Nanobody variants against a Frankia CdiI immunity protein domain-containing protein

The nanobody covers a largely acidic surface of its target, a CdiI immunity protein domain-containing protein from Frankia. Loops bearing exposed leucine and tyrosine side chains make up much of this surface, together with parts of neighbouring helices and strands.

Target sequence: MSRWTFRRDEDQNLEVTSPPLDRNTEAAVLDFLESDVGPYSPDIARYVRRWQRVRAGELDAALGNGTVQEIEGDRVLLESLYEQWESVYFTIAEFEELLDDYAAFLDSRRRPDAEG

Starting binder sequence: EVQLLESGGGLVQPGGSLRLSCAASGFTVIYYAMSWVRQAPGKGPEWVSGILPGVDKTYYAASVKGRFTISRDNSKNTLYLQMNSLRAEDTAVYYCARNDIGNHDKDGPPRGQGTLVTVSS

Residues are numbered sequentially along each chain, not by an antibody scheme. All structures and effects on binding described here are computed, and none is measured. Each mutant is compared with its parent, the best design up to that point.

(1) P53I replaces a CDR2 proline that rests against target L81 and Y82. The mutation is expected to hurt binding, and the proline stays. The mutant cannot be placed reliably on the target, so its contacts offer no explanation.

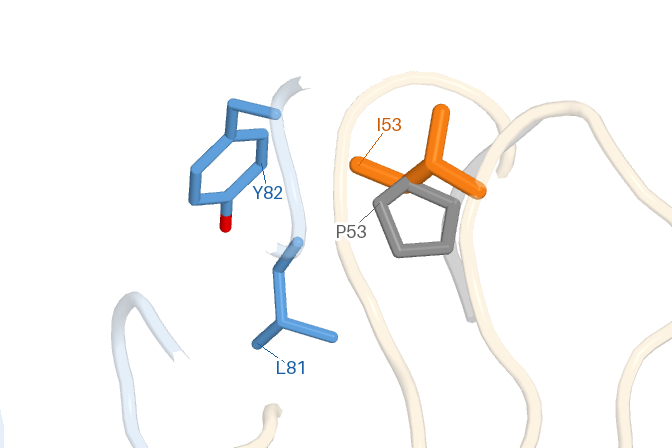
P53I beside target L81 and Y82, with the old side chain in gray, the new one in orange and target residues in blue. In every panel, a dashed line is a polar contact in that particular model; the discussion ignores those that don't recur across predictions.

(2) P109N changes a CDR3 proline that has no consistent contact with the target. It is expected to help greatly, and this mutant becomes the parent. The asparagine hydrogen-bonds to target N65. Elsewhere, the backbone of binder A33 gains a hydrogen bond to target Y82, binder H104 loses one to the backbone of target E34, and binder K106 approaches the like-charged target R50. The bond to N65 probably contributes, as may the release of proline's backbone constraint.

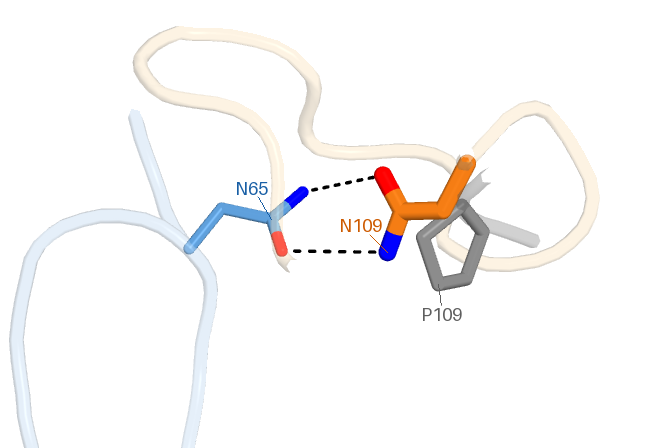
P109N, shown with target N65.

(3) N109S puts a shorter polar side chain in place of the asparagine bonded to target N65. This is expected to hurt badly, so N109 is kept. Serine only grazes N65, and the bond from binder A33 to target Y82 disappears. Polarity alone seems insufficient without the reach of the amide.

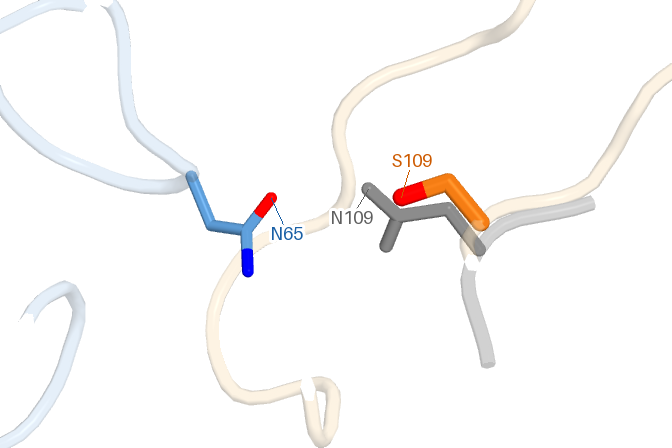
N109S next to target N65.

(4) G102T adds a branched side chain at a CDR3 glycine that only brushes target S35. The addition is expected to hurt and is not carried forward. Threonine finds no steady partner, and contacts shift around it: binder N99 exchanges its hydrogen bond to target G64 for one to N65, while binder D100 loses a backbone bond to N65 and gains a salt bridge with target R50. Glycine may permit a loop shape that threonine disfavors.

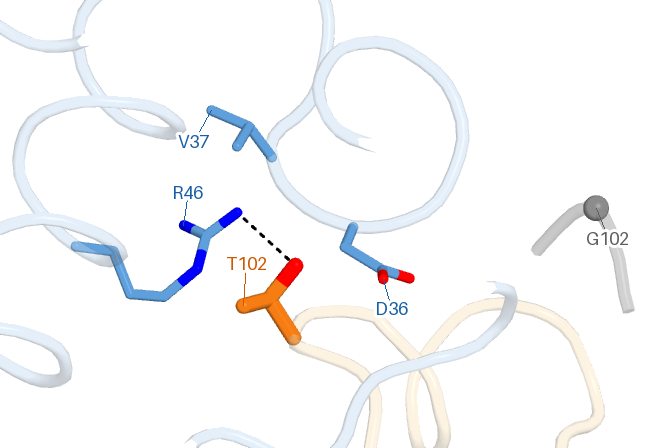
G102T near target D36, V37 and R46, with the old binder laid onto the new pose.

(5) I101K introduces a positive charge where a CDR3 isoleucine lies against target Y82. The mutation is expected to help and enters the parent. Lysine keeps the Y82 contact while adding a salt bridge to target D31 and a hydrogen bond to target Q84. It likely suits this site because its hydrocarbon stem can cover the ring while its amine reaches the polar groups beyond.

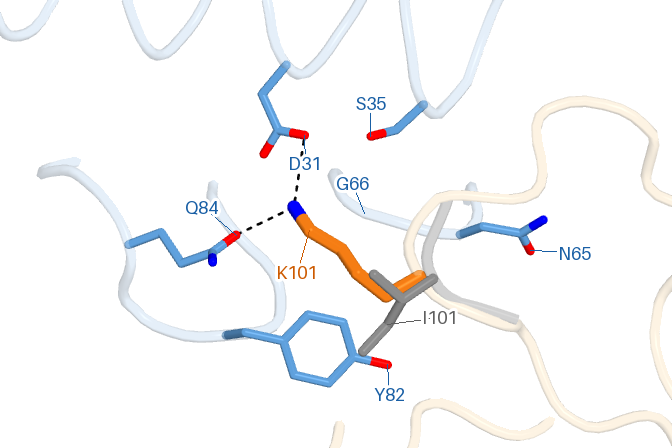
I101K among target D31, N65, Y82 and Q84.

(6) K101G removes the side chain that engages target D31, Y82 and Q84. Its removal is expected to hurt severely, and the parent keeps lysine. Glycine makes only a backbone hydrogen bond to target N65. Lost packing and charge pairing probably account for the result, perhaps along with a looser loop.

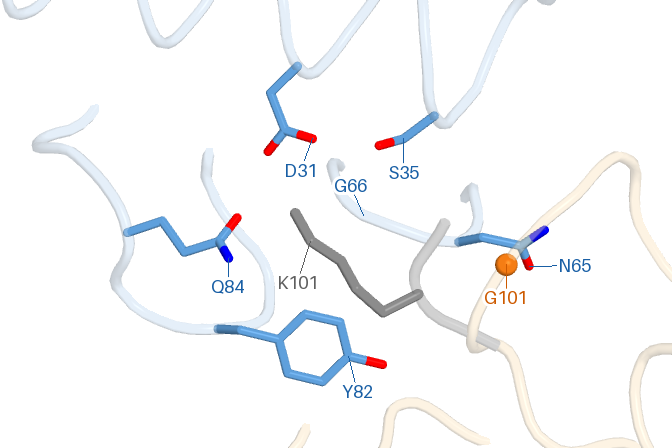
K101G, with target D31, N65, Y82 and Q84.

(7) Y59R alters a CDR2 tyrosine that lies across target D60, A61, V68 and E70 and hydrogen-bonds to E70. Arginine is expected to hurt, leaving the parent unchanged. It still touches D60 and A61 and forms a salt bridge with E70, but binder K57 loses its own bridge to that glutamate. The mutant thus appears to give up an aromatic ring merely to swap one ion pair for another.

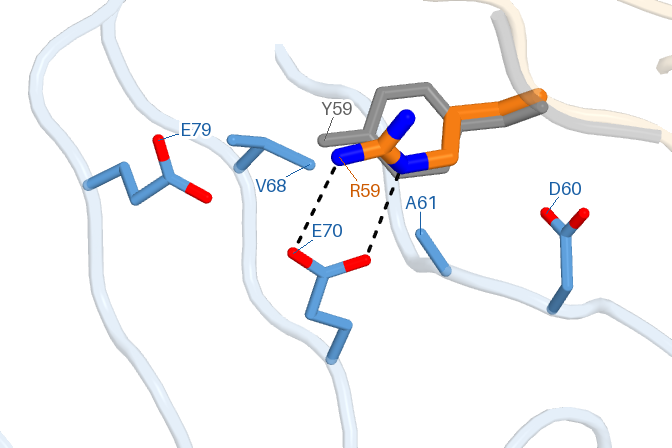
Y59R facing target D60, A61, V68, E70 and E79.

(8) H104Y enlarges a CDR3 histidine that sits against target G38 and P39. Predicted binding is about the same, and histidine stays. Tyrosine spreads farther, also reaching target D36, V37 and D43. The contacts do not explain why this wider coverage brings no benefit.

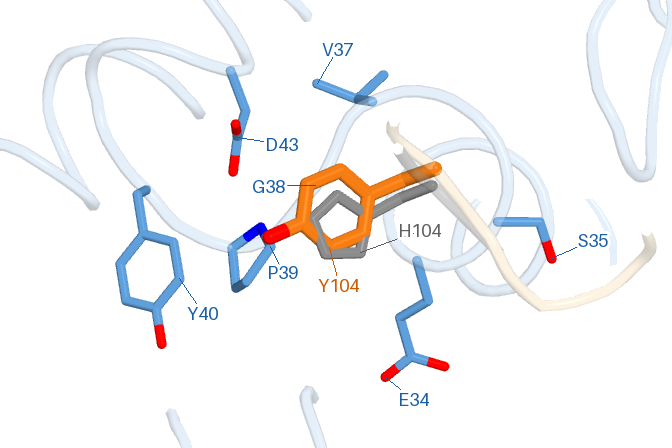
H104Y alongside target V37, G38, P39 and D43.

(9) P53H places histidine at the proline touching target L81 and Y82. The change is expected to hurt and is set aside. Histidine preserves both contacts and adds a hydrogen bond to the L81 backbone, so the contacts alone do not account for the loss. Proline's compactness or its hold on CDR2 shape may matter more.

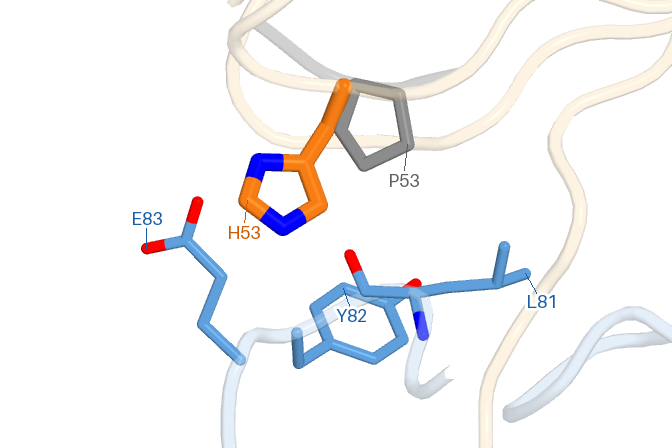
P53H beside target L81, Y82 and E83.

(10) Y59N substitutes a small amide for the tyrosine spanning target D60, A61, V68 and E70. It is expected to hurt a great deal, and Y59 is retained. Only the contact with A61 survives, suggesting that asparagine offers too little surface to cover this patch.

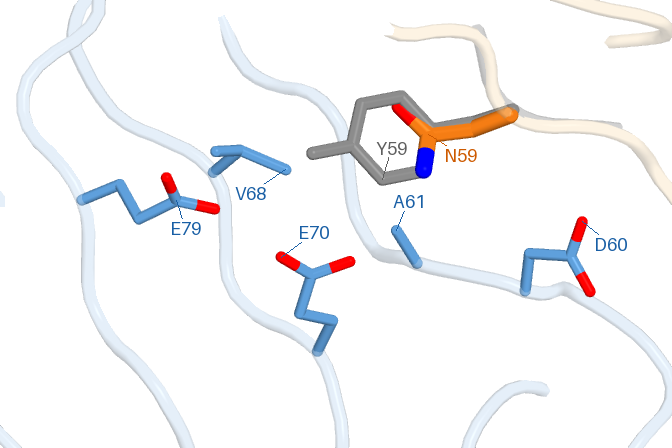
Y59N, with target D60, A61, V68, E70 and E79.

(11) K106P replaces a CDR3 lysine that hydrogen-bonds to the backbone of target L63 and lies near target R50. Proline is expected to help here, and the mutant becomes the parent. It makes only glancing contact with target R46, R50 and N65, while binder H104 gains contact with target V37. Relief of repulsion between lysine and R50 plausibly outweighs the lost hydrogen bond, and proline may also steady the loop.

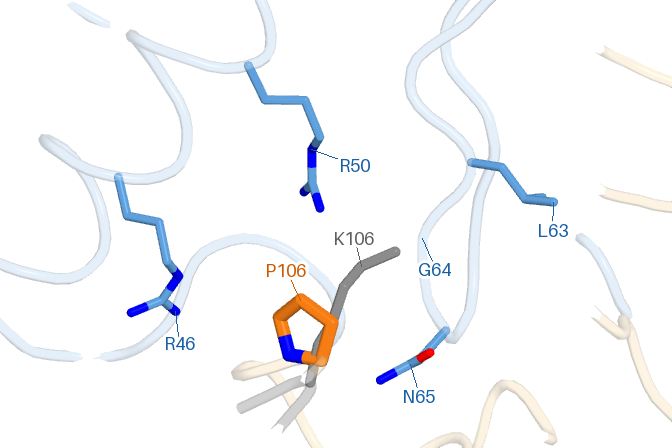
K106P near target R46, R50, L63 and N65.

(12) H104I changes a histidine that now touches target V37, G38 and P39, hydrogen-bonds to target D43 and, through its backbone, bonds to target R46. The mutation is expected neither to help nor to hurt, and is not adopted. Isoleucine settles against target S35, G38 and D43. Together with the tyrosine result, this suggests a position that tolerates quite different side chains.

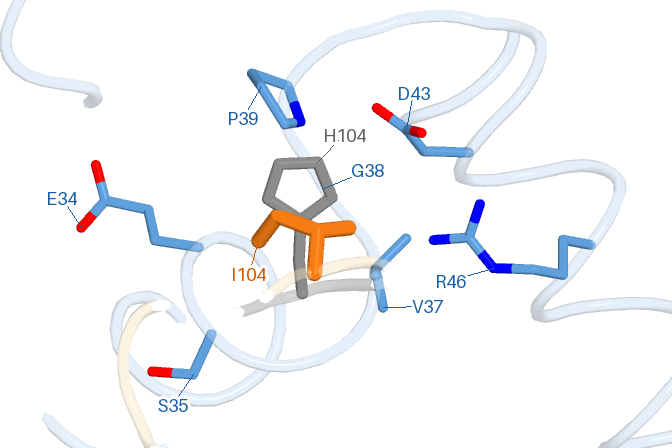
H104I among target S35, V37, G38, P39, D43 and R46.

(13) Y59E puts a carboxylate where tyrosine covers target D60, A61, V68 and E70. This is expected to hurt, so the parent stands. Glutamate still contacts D60 and A61, but brings its negative charge close to D60 and E70. Repulsion and loss of the ring are both likely costs.

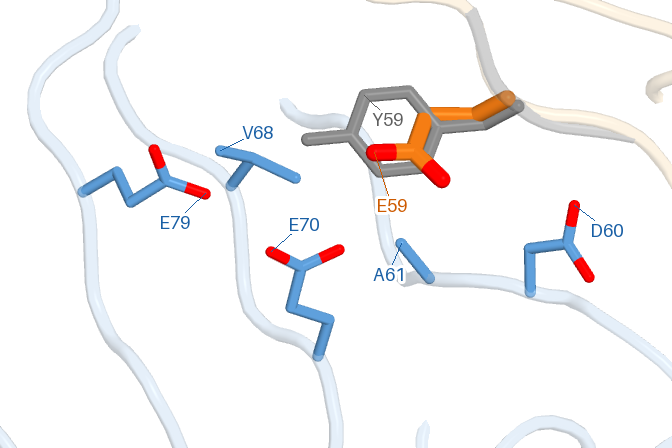
Y59E opposite target D60, A61, V68, E70 and E79.

(14) Y59H exchanges the same tyrosine, with its packing from target D60 to E70 and its bond to E70, for a smaller ring. Essentially no change in binding is expected, and tyrosine remains. Histidine lies against target D60 and A61 and hydrogen-bonds to D60. A flat ring with a polar partner may be enough, even without the contacts to target V68 and E70.

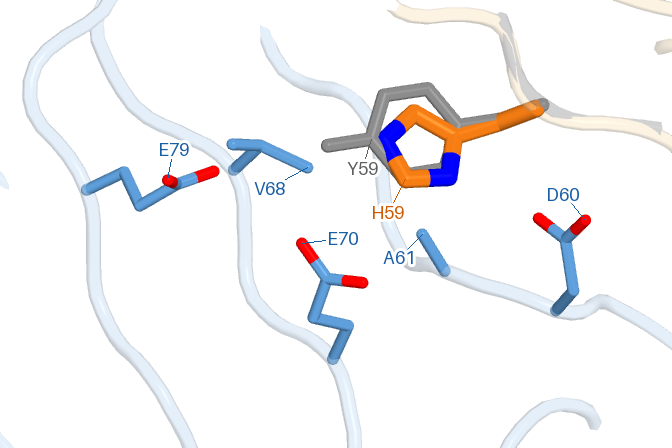
Y59H, shown with target D60, A61, V68, E70 and E79.

(15) P53F sets a phenyl ring at the proline that meets target L81 and Y82. The mutation is expected to hurt substantially and is dropped. Phenylalanine touches the same residues, so no lost partner explains the result. As with isoleucine and histidine, added bulk or a less constrained backbone may be responsible.

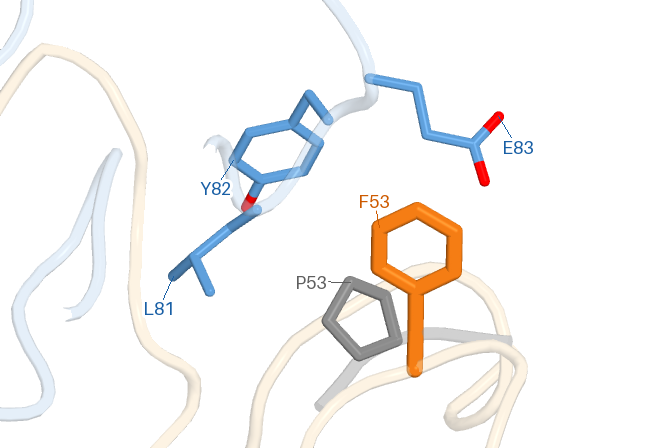
P53F next to target L81, Y82 and E83.

(16) Y59W enlarges the ring lying over target D60, A61, V68 and E70. Tryptophan is expected to hurt, and the parent keeps tyrosine. All those contacts persist, including a hydrogen bond to E70, and target L63 is added. The cause is not evident from the contacts, although the larger ring may fit less comfortably than tyrosine or histidine.

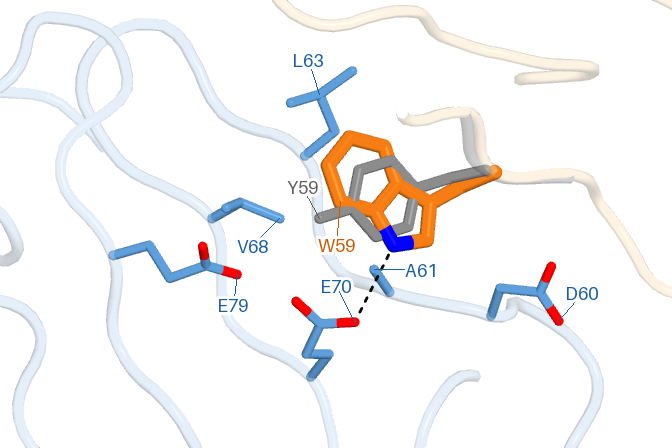
Y59W beside target D60, A61, L63, V68 and E70.

(17) N99H replaces a CDR3 asparagine that rests on target N65 and hydrogen-bonds to it and to the backbone of target G64, while its own backbone bonds to target Y82. The mutation is expected to help and is kept. Histidine preserves the G64 and N65 interactions and adds packing against target L63, though the Y82 bond is lost. Its ring probably does the amide's polar work while covering more hydrophobic surface.

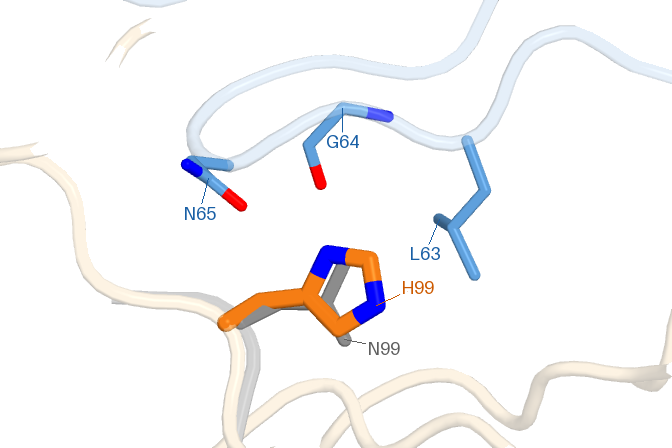
N99H, with target L63, G64 and N65.

The best design overall is N99H/I101K/K106P/P109N. It is predicted to bind far better than the starting design, and its interface is modelled with confidence.

Final binder sequence: EVQLLESGGGLVQPGGSLRLSCAASGFTVIYYAMSWVRQAPGKGPEWVSGILPGVDKTYYAASVKGRFTISRDNSKNTLYLQMNSLRAEDTAVYYCARHDKGNHDPDGNPRGQGTLVTVSS

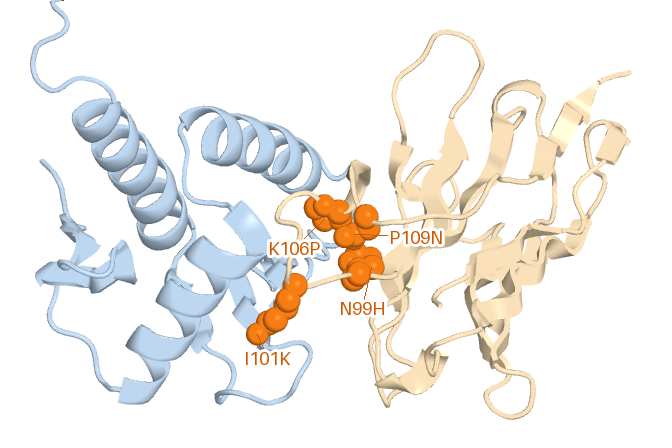
The whole final complex, with the target in pale blue, the binder in pale orange and side chains that differ from the start as orange spheres.

The predictions favor a CDR3 that engages target N65 and its surroundings: histidine at binder position 99 for hydrogen bonds and packing, asparagine at 109 to reach N65, and lysine at 101 to cover target Y82 and pair with target D31. Charge is best matched locally, since proline is favored over lysine at 106, beside target R50. Position 104 accepts histidine, tyrosine or isoleucine about equally.

In CDR2, the predictions favor proline at 53 against target L81 and a medium-sized polar ring, tyrosine or histidine, at 59. Unvaried binder residues complete the modelled interface: W47 lies on target L59 and L63, K57 pairs with target E70 and E79, K65 pairs with target D60, and Y60 and A62 make backbone bonds to target D60 and E58. The predictions disfavor bulkier residues at 53, arginine, glutamate, asparagine or tryptophan at 59, threonine in place of glycine at 102, and shortened side chains at 101 and 109.